# Fitting a nanobody to a bacterial DUF3224 protein

An arginine stood out on the face of this target, a long, charged side chain among strands rich in methionine and other nonpolar residues. The target was a bacterial DUF3224 domain-containing protein, and the binder was a nanobody.

Target sequence: MIATGTFEVDLTPQEDEAAPAGRMVINKTYQGGLAGKGLGQMISKRTDNGVAVYFAIEEFEGTLKGRAGTFSLLHNGNMSAETQSLNISVLEGSASGDLAGLKGAMRIIQQDGKHSYELDFEL

Starting nanobody: QVQLVETGGGLVQPGGSLRLSCTASGFSLRLFYMNWVRQAPGKGLEWLSGIFPFEDVLYYADSVKGRFTISRDNAKNTLYLQMNSLQPDDTAVYFCAKGSDGGVYNIKDVSGLAYWGQGTQVTVSS

Backbone model:
Amino acid sequence: MIATGTFEVDLTPQEDEAAPAGRMVINKTYQGGLAGKGLGQMISKRTDNGVAVYFAIEEFEGTLKGRAGTFSLLHNGNMSAETQSLNISVLEGSASGDLAGLKGAMRIIQQDGKHSYELDFEL
Amino acid sequence: QVQLVETGGGLVQPGGSLRLSCTASGFSLRLFYMNWVRQAPGKGLEWLSGIFPFEDVLYYADSVKGRFTISRDNAKNTLYLQMNSLQPDDTAVYFCAKGSDGGVYNIKDVSGLAYWGQGTQVTVSS
């Protein structure tokens, strides 16, 4: 099954001199097939040889095609000068409410400063 | 060997438009938080806009939102600022700046911008 829509996203840096890498809080508002909010934590690292990675755990609360519940998304983004990959998946066992048993993967599309998503999911 | 070179400044009449370019060398700009900042005569630095990597999250200062658009061309390693509806108060030296390598970012702020270009002058007058 496919859910599509848009989201707004804002990133808030966390200042901590003891932290070995930069950290941000992710705030998302989803519209469309997902309707609700995402709250996440992100860490990222860049290397001198031109590689970047980020990891995040995002907690969703709201509805998926009208079914109410919560679930977690795992993000693993990798980038170099030549290549890019971004894997976003539902953490198995994280879903609650009418979404219990949810599995899936999300793809993000960026166009003209707008963020769209496609969630390919099973219940 | 990080270098940022701004071009595209000049004299423009009120209501006009300019597109600024910032060509990066020594690094791939797609991997970093990239920003535009300006300094008007006798004023401090004003952060204008930034683009965050991966998800291309765009940020704008309230003073330029709706008039200015940040973008980049990864194949040319170039950052752009499209400036529309320019007014005399937009007269400044415009800089592009790269966020730090460490992943700790000050978003919407000049703090933590580690590398700067030399700037390009934009003058808005009749």

The structures here were modelled, so read every effect on binding as a prediction rather than a measurement. Numbering runs sequentially along each chain and follows no antibody scheme.

That arginine was the target's R46, and the nanobody approached it with both CDR1 and CDR3, while CDR2 lay across the neighbouring strands. Each variant was made from, and compared with, the best design so far, which I will call the working design.

## The loops around target R46

Let us begin in CDR3 with D101->S. The binder's aspartate sat close to a like charge, the target's D48. The mutation was predicted to be deleterious, and the variant could not be placed reliably on the target. Removing a repulsion sounds helpful, and the contacts did not explain this result.

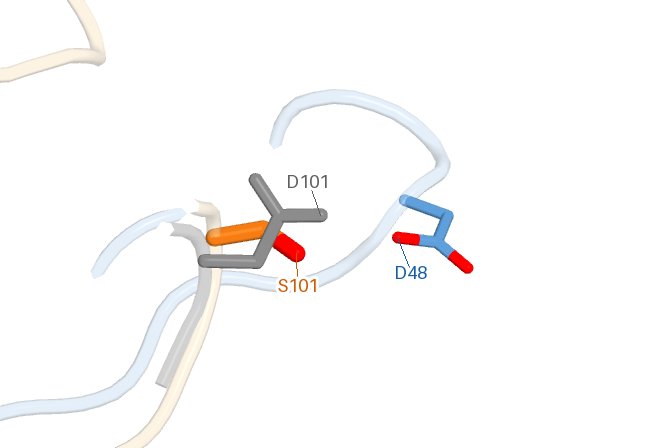
D101->S near target D48, with the old side chain in gray, the new one in orange and the target in blue. Only one of the repeated predictions is pictured each time, with dashes for its possible hydrogen bonds; the discussion ignores those that don't recur across predictions.

In CDR1, L31->D replaced a leucine that rested against target G50, M79 and S80 and hydrogen-bonded through its backbone to R46. The modelled interaction got weaker, with no dependable arrangement to inspect. A carboxylate was probably costly to bury where leucine had covered a methionine.

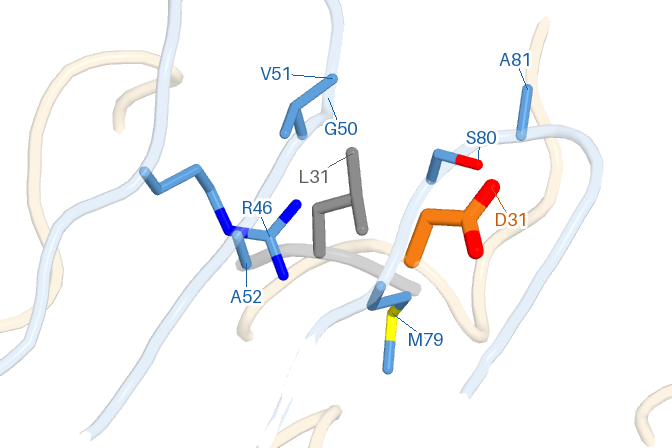
L31->D among target R46, G50, M79 and S80.

## CDR2 and the strands beneath it

D56->N took the charge off a binder residue that leaned on target Q110. This was expected to hurt. The variant had no trustworthy placement, so the reason stayed unclear, and the starting nanobody remained the working design.

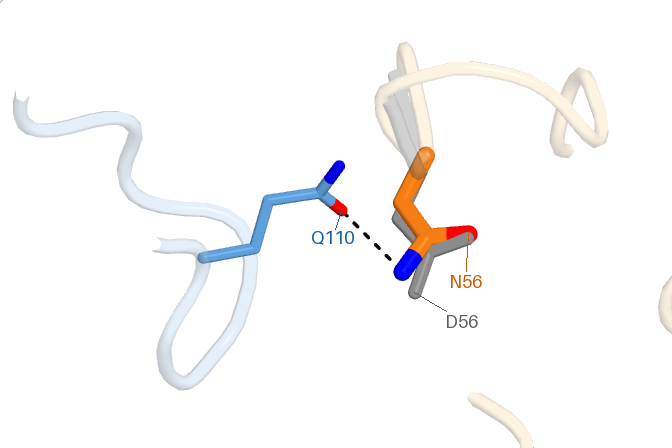
D56->N beside target Q110.

P53->W put a tryptophan in place of a proline that only grazed target R46. The mutation was predicted to be beneficial, and it entered the working design. The indole spread over target M42, S44, R46, Y54 and M79. Next door, binder F54 left target A52 and picked up L11, I26 and M42, although binder R30 lost target M79 and binder F52 lost M42. The broad ring probably filled underused space and steered its neighbour toward a nonpolar patch.

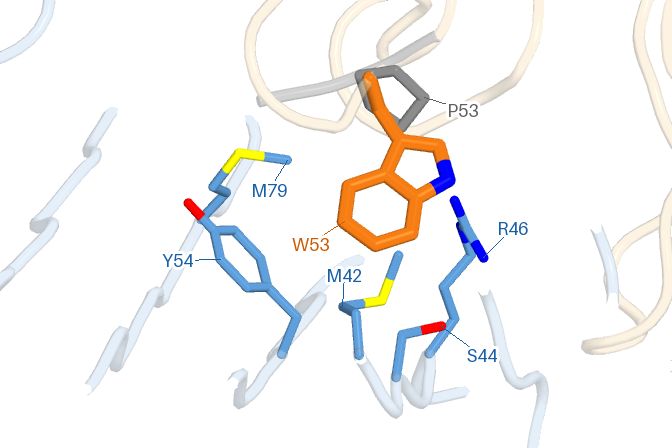
P53->W with target M42, S44, R46, Y54 and M79.

F54->W and V57->H came together. The phenylalanine now touched target L11, I26, M42 and Y54, and the valine touched V9 and L11. The pair was predicted to be severely damaging, and no convincing complex emerged. Either extra bulk at 54 or polarity at 57 could have disturbed this greasy patch, but the two cannot be separated.

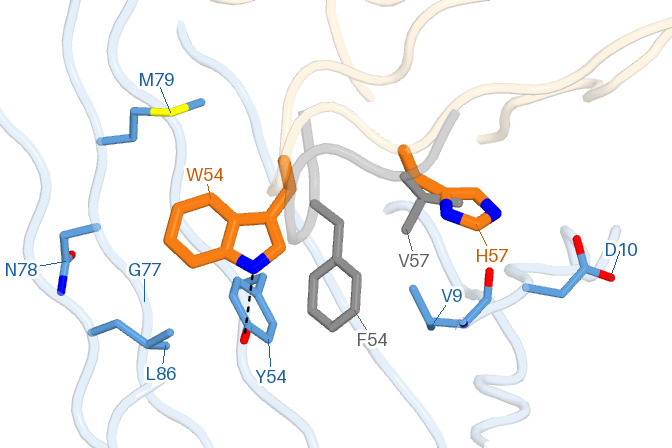
F54->W and V57->H, with target residues including V9, D10, Y54 and M79.

F52->Y added a hydroxyl to a ring lying on target L11 and M24. The modelled interaction weakened. Tyrosine kept those contacts and binder E55 gained packing against target H115, but binder D56 lost a backbone hydrogen bond to Q110. Perhaps the hydroxyl gave up water without finding a partner.

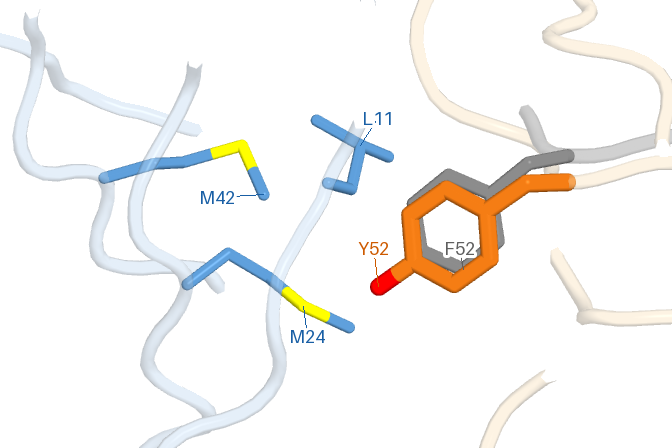
F52->Y against target L11, M24 and M42.

## CDR3 beside target M24

Y105->F made the opposite change, removing the hydroxyl from a tyrosine that touched target M24 and hydrogen-bonded to R46. It was predicted to be neutral, and the working design kept its tyrosine. Phenylalanine still touched M24 but made no bond to R46, while binder I107 lost M24 and binder D56 lost its bond to Q110. The hydroxyl's bond to the arginine apparently contributed little on balance.

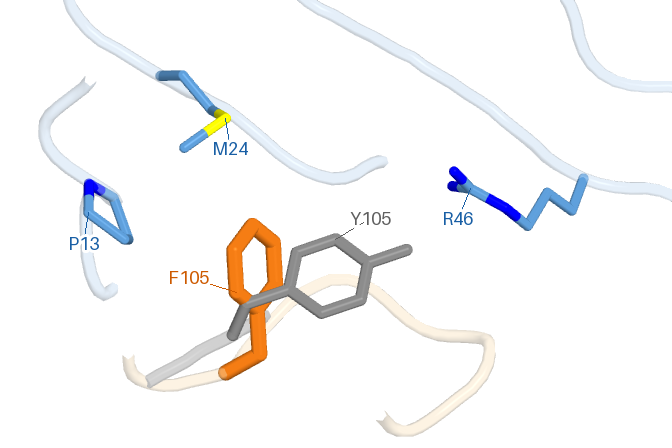
Y105->F near target P13, M24 and R46.

## The surface between target M42 and M79

W53->Q exchanged the indole covering target M42, S44, R46, Y54 and M79 for a flexible amide. This was predicted to be deleterious. Glutamine merely brushed M79, and binder F54 slid from target L11, I26 and M42 toward S44, A52 and V53. That suggested the tryptophan both covered surface and held its neighbour in position.

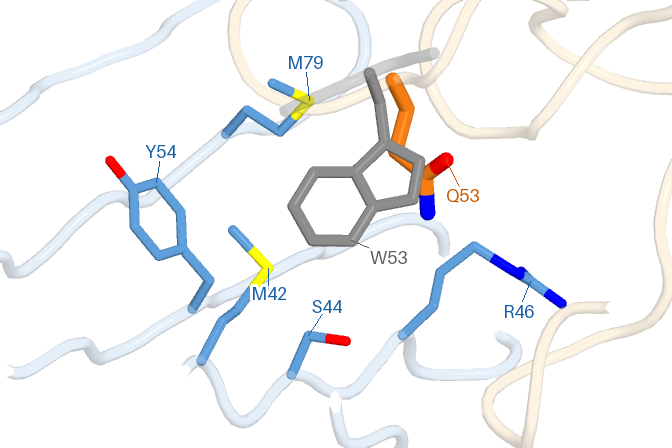
W53->Q with target M42, S44, R46, Y54 and M79.

Another variant paired W53->F, at that same spot, with F32->Y, whose original ring lay against target R46. Together they were expected to hurt. Binder Y32 stayed on R46, but F53 packed only against target A52, and binder F54 again left L11, I26 and M42. The smaller ring may have been insufficient, though the mutation at 32 could share the blame.

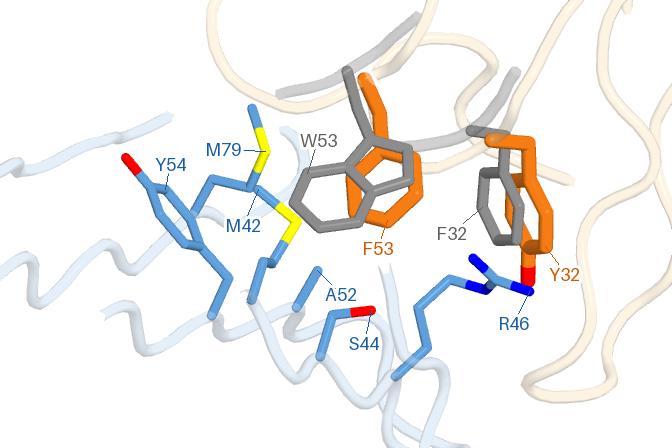
W53->F and F32->Y among target M42, R46, A52, Y54 and M79.

W53->G removed altogether the side chain that reached from target M42 to M79. The modelled interaction got far weaker, and the nanobody found no well-defined position. Glycine probably emptied the space and loosened the loop as well. The working design kept W53.

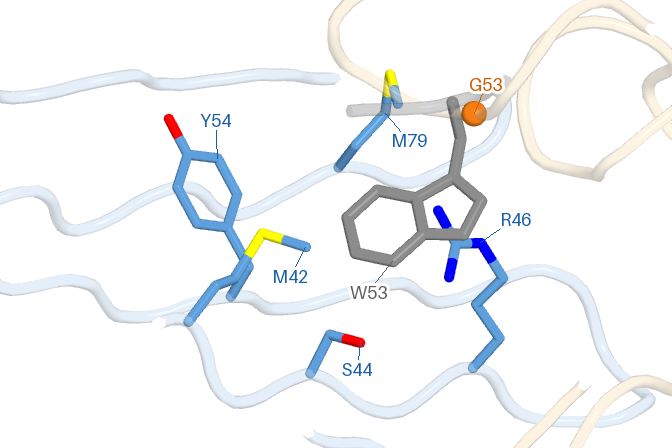
W53->G with target M42, S44, R46, Y54 and M79.

## CDR3 beside target E15

V104->D introduced an acid where the binder's valine touched target E15. The mutation was predicted to be advantageous and was carried forward. Aspartate itself only skimmed target P13 and M24. Around it, binder Y105 moved from target M24 to E15, and binder K108 recovered a salt bridge to D10 seen in the starting model. Binder W53 lost M79, and D56 lost its bond to Q110. The benefit may have come from the loop settling differently, since the aspartate's own contacts did not explain it.

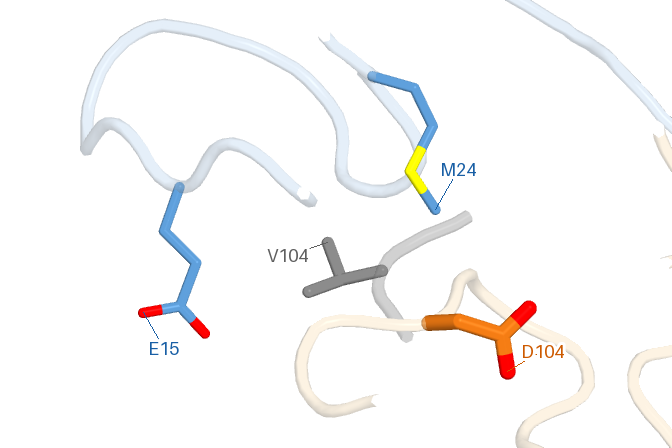
V104->D near target E15 and M24.

## Across CDR1 and CDR2

L31->W enlarged the leucine that lay against target G50, M79 and S80. It was predicted to be strongly deleterious. Tryptophan kept the backbone bond to R46, touched G50, A52 and M79, and even hydrogen-bonded to the backbone of G50. However, binder S28 lost target A81, R30 lost its bond to S80, and L58 lost G113. The bulk probably displaced the surrounding loops. Taken with the aspartate result, this pointed to a medium-sized nonpolar residue at 31.

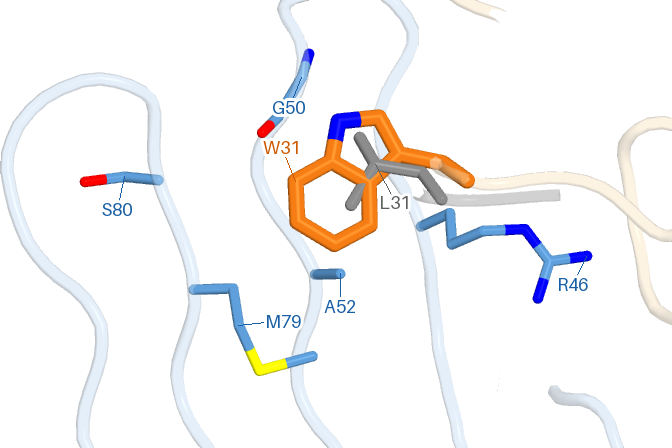
L31->W among target R46, G50, A52, M79 and S80.

F54->I substituted a branched aliphatic chain for the ring on target L11, I26, M42 and Y54. The change was predicted to be tolerated, with no clear gain, so phenylalanine stayed. Isoleucine retained M42 and Y54, while binder W53 traded M42 for A52 and M79. These neighbours seemed able to redistribute the packing between them.

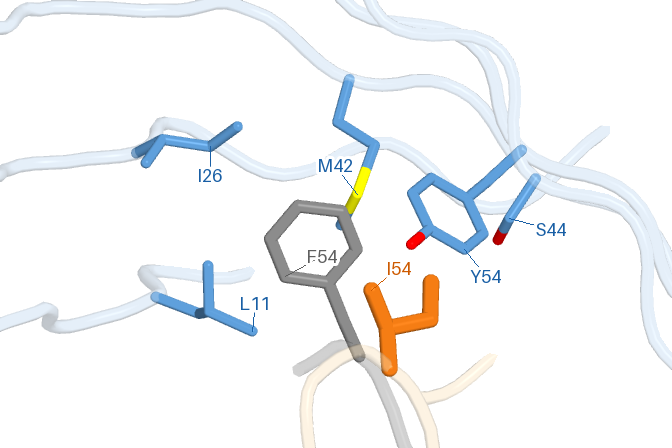
F54->I with target L11, I26, M42, S44 and Y54.

F32->R replaced the binder ring resting on target R46. This was expected to hurt badly, and it gave no reliable bound structure. A likely reason was that a positive charge now faced the target's arginine, where an aromatic ring had offered a compatible surface.

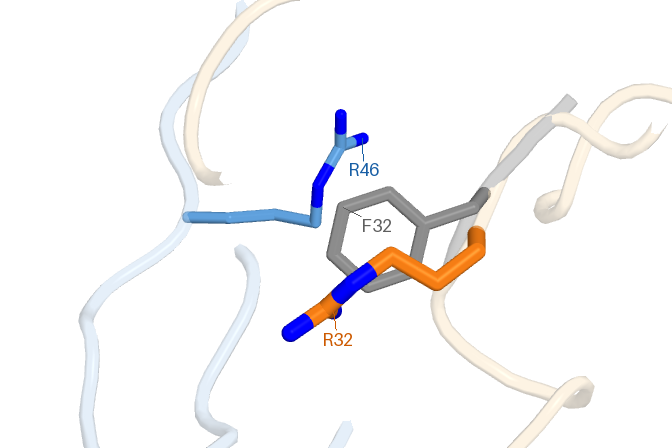
F32->R beside target R46.

S28->Y and E55->L changed both loops at once. The serine touched target A81, while the glutamate made a salt bridge with target K28 and a backbone hydrogen bond to H115. The modelled interaction got stronger, and both mutations were kept. Binder Y28 reached target G50 as well as A81. Binder L55 gave up the salt bridge, preserved the backbone bond, and nestled against target F7, I108 and H115. Elsewhere, binder L31 gained V51 and W53 regained M79, while R30 lost its bond to S80. Added nonpolar packing plausibly outweighed the lost polar contacts, but neither mutation can take the credit alone.

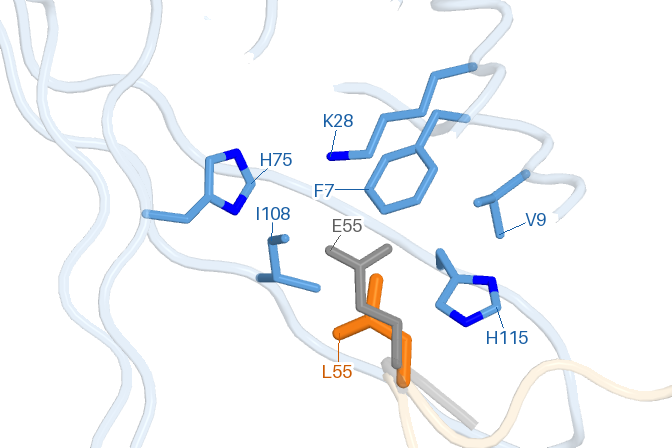
E55->L among target F7, V9, K28, H75, I108 and H115.

## The whole interface

The best design carried S28->Y, P53->W, E55->L and V104->D. Its predicted binding was far better than that of the starting nanobody, although the interface was modelled with only moderate confidence. In this complex, binder D104 formed a salt bridge with target R46, which had not appeared when the aspartate was introduced.

Final nanobody: QVQLVETGGGLVQPGGSLRLSCTASGFYLRLFYMNWVRQAPGKGLEWLSGIFWFLDVLYYADSVKGRFTISRDNAKNTLYLQMNSLQPDDTAVYFCAKGSDGGDYNIKDVSGLAYWGQGTQVTVSS

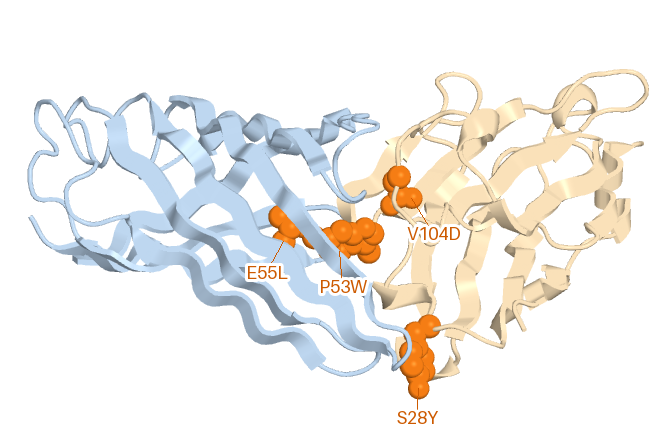
The whole final complex, with the target in pale blue, the binder in pale orange and side chains that differ from the start as orange spheres.

So what did this target want from a binder? The predictions favored a hydrophobic CDR2 built around tryptophan at 53, with phenylalanine at 52 and either phenylalanine or isoleucine at 54. Leucine at 55 and tyrosine at 28 were favored as a pair. Near target R46, the models preferred leucine at binder position 31, phenylalanine at 32 and aspartate at 104, and accepted either tyrosine or phenylalanine at 105.

The predictions argued against shrinking binder position 53, adding a hydroxyl at 52, putting an acid or a bulky ring at 31, and combining tryptophan at 54 with histidine at 57. They also favored keeping the aspartates at 56 and 101, for reasons the contacts left open, and keeping positive charge away from position 32, where it would face the target's arginine.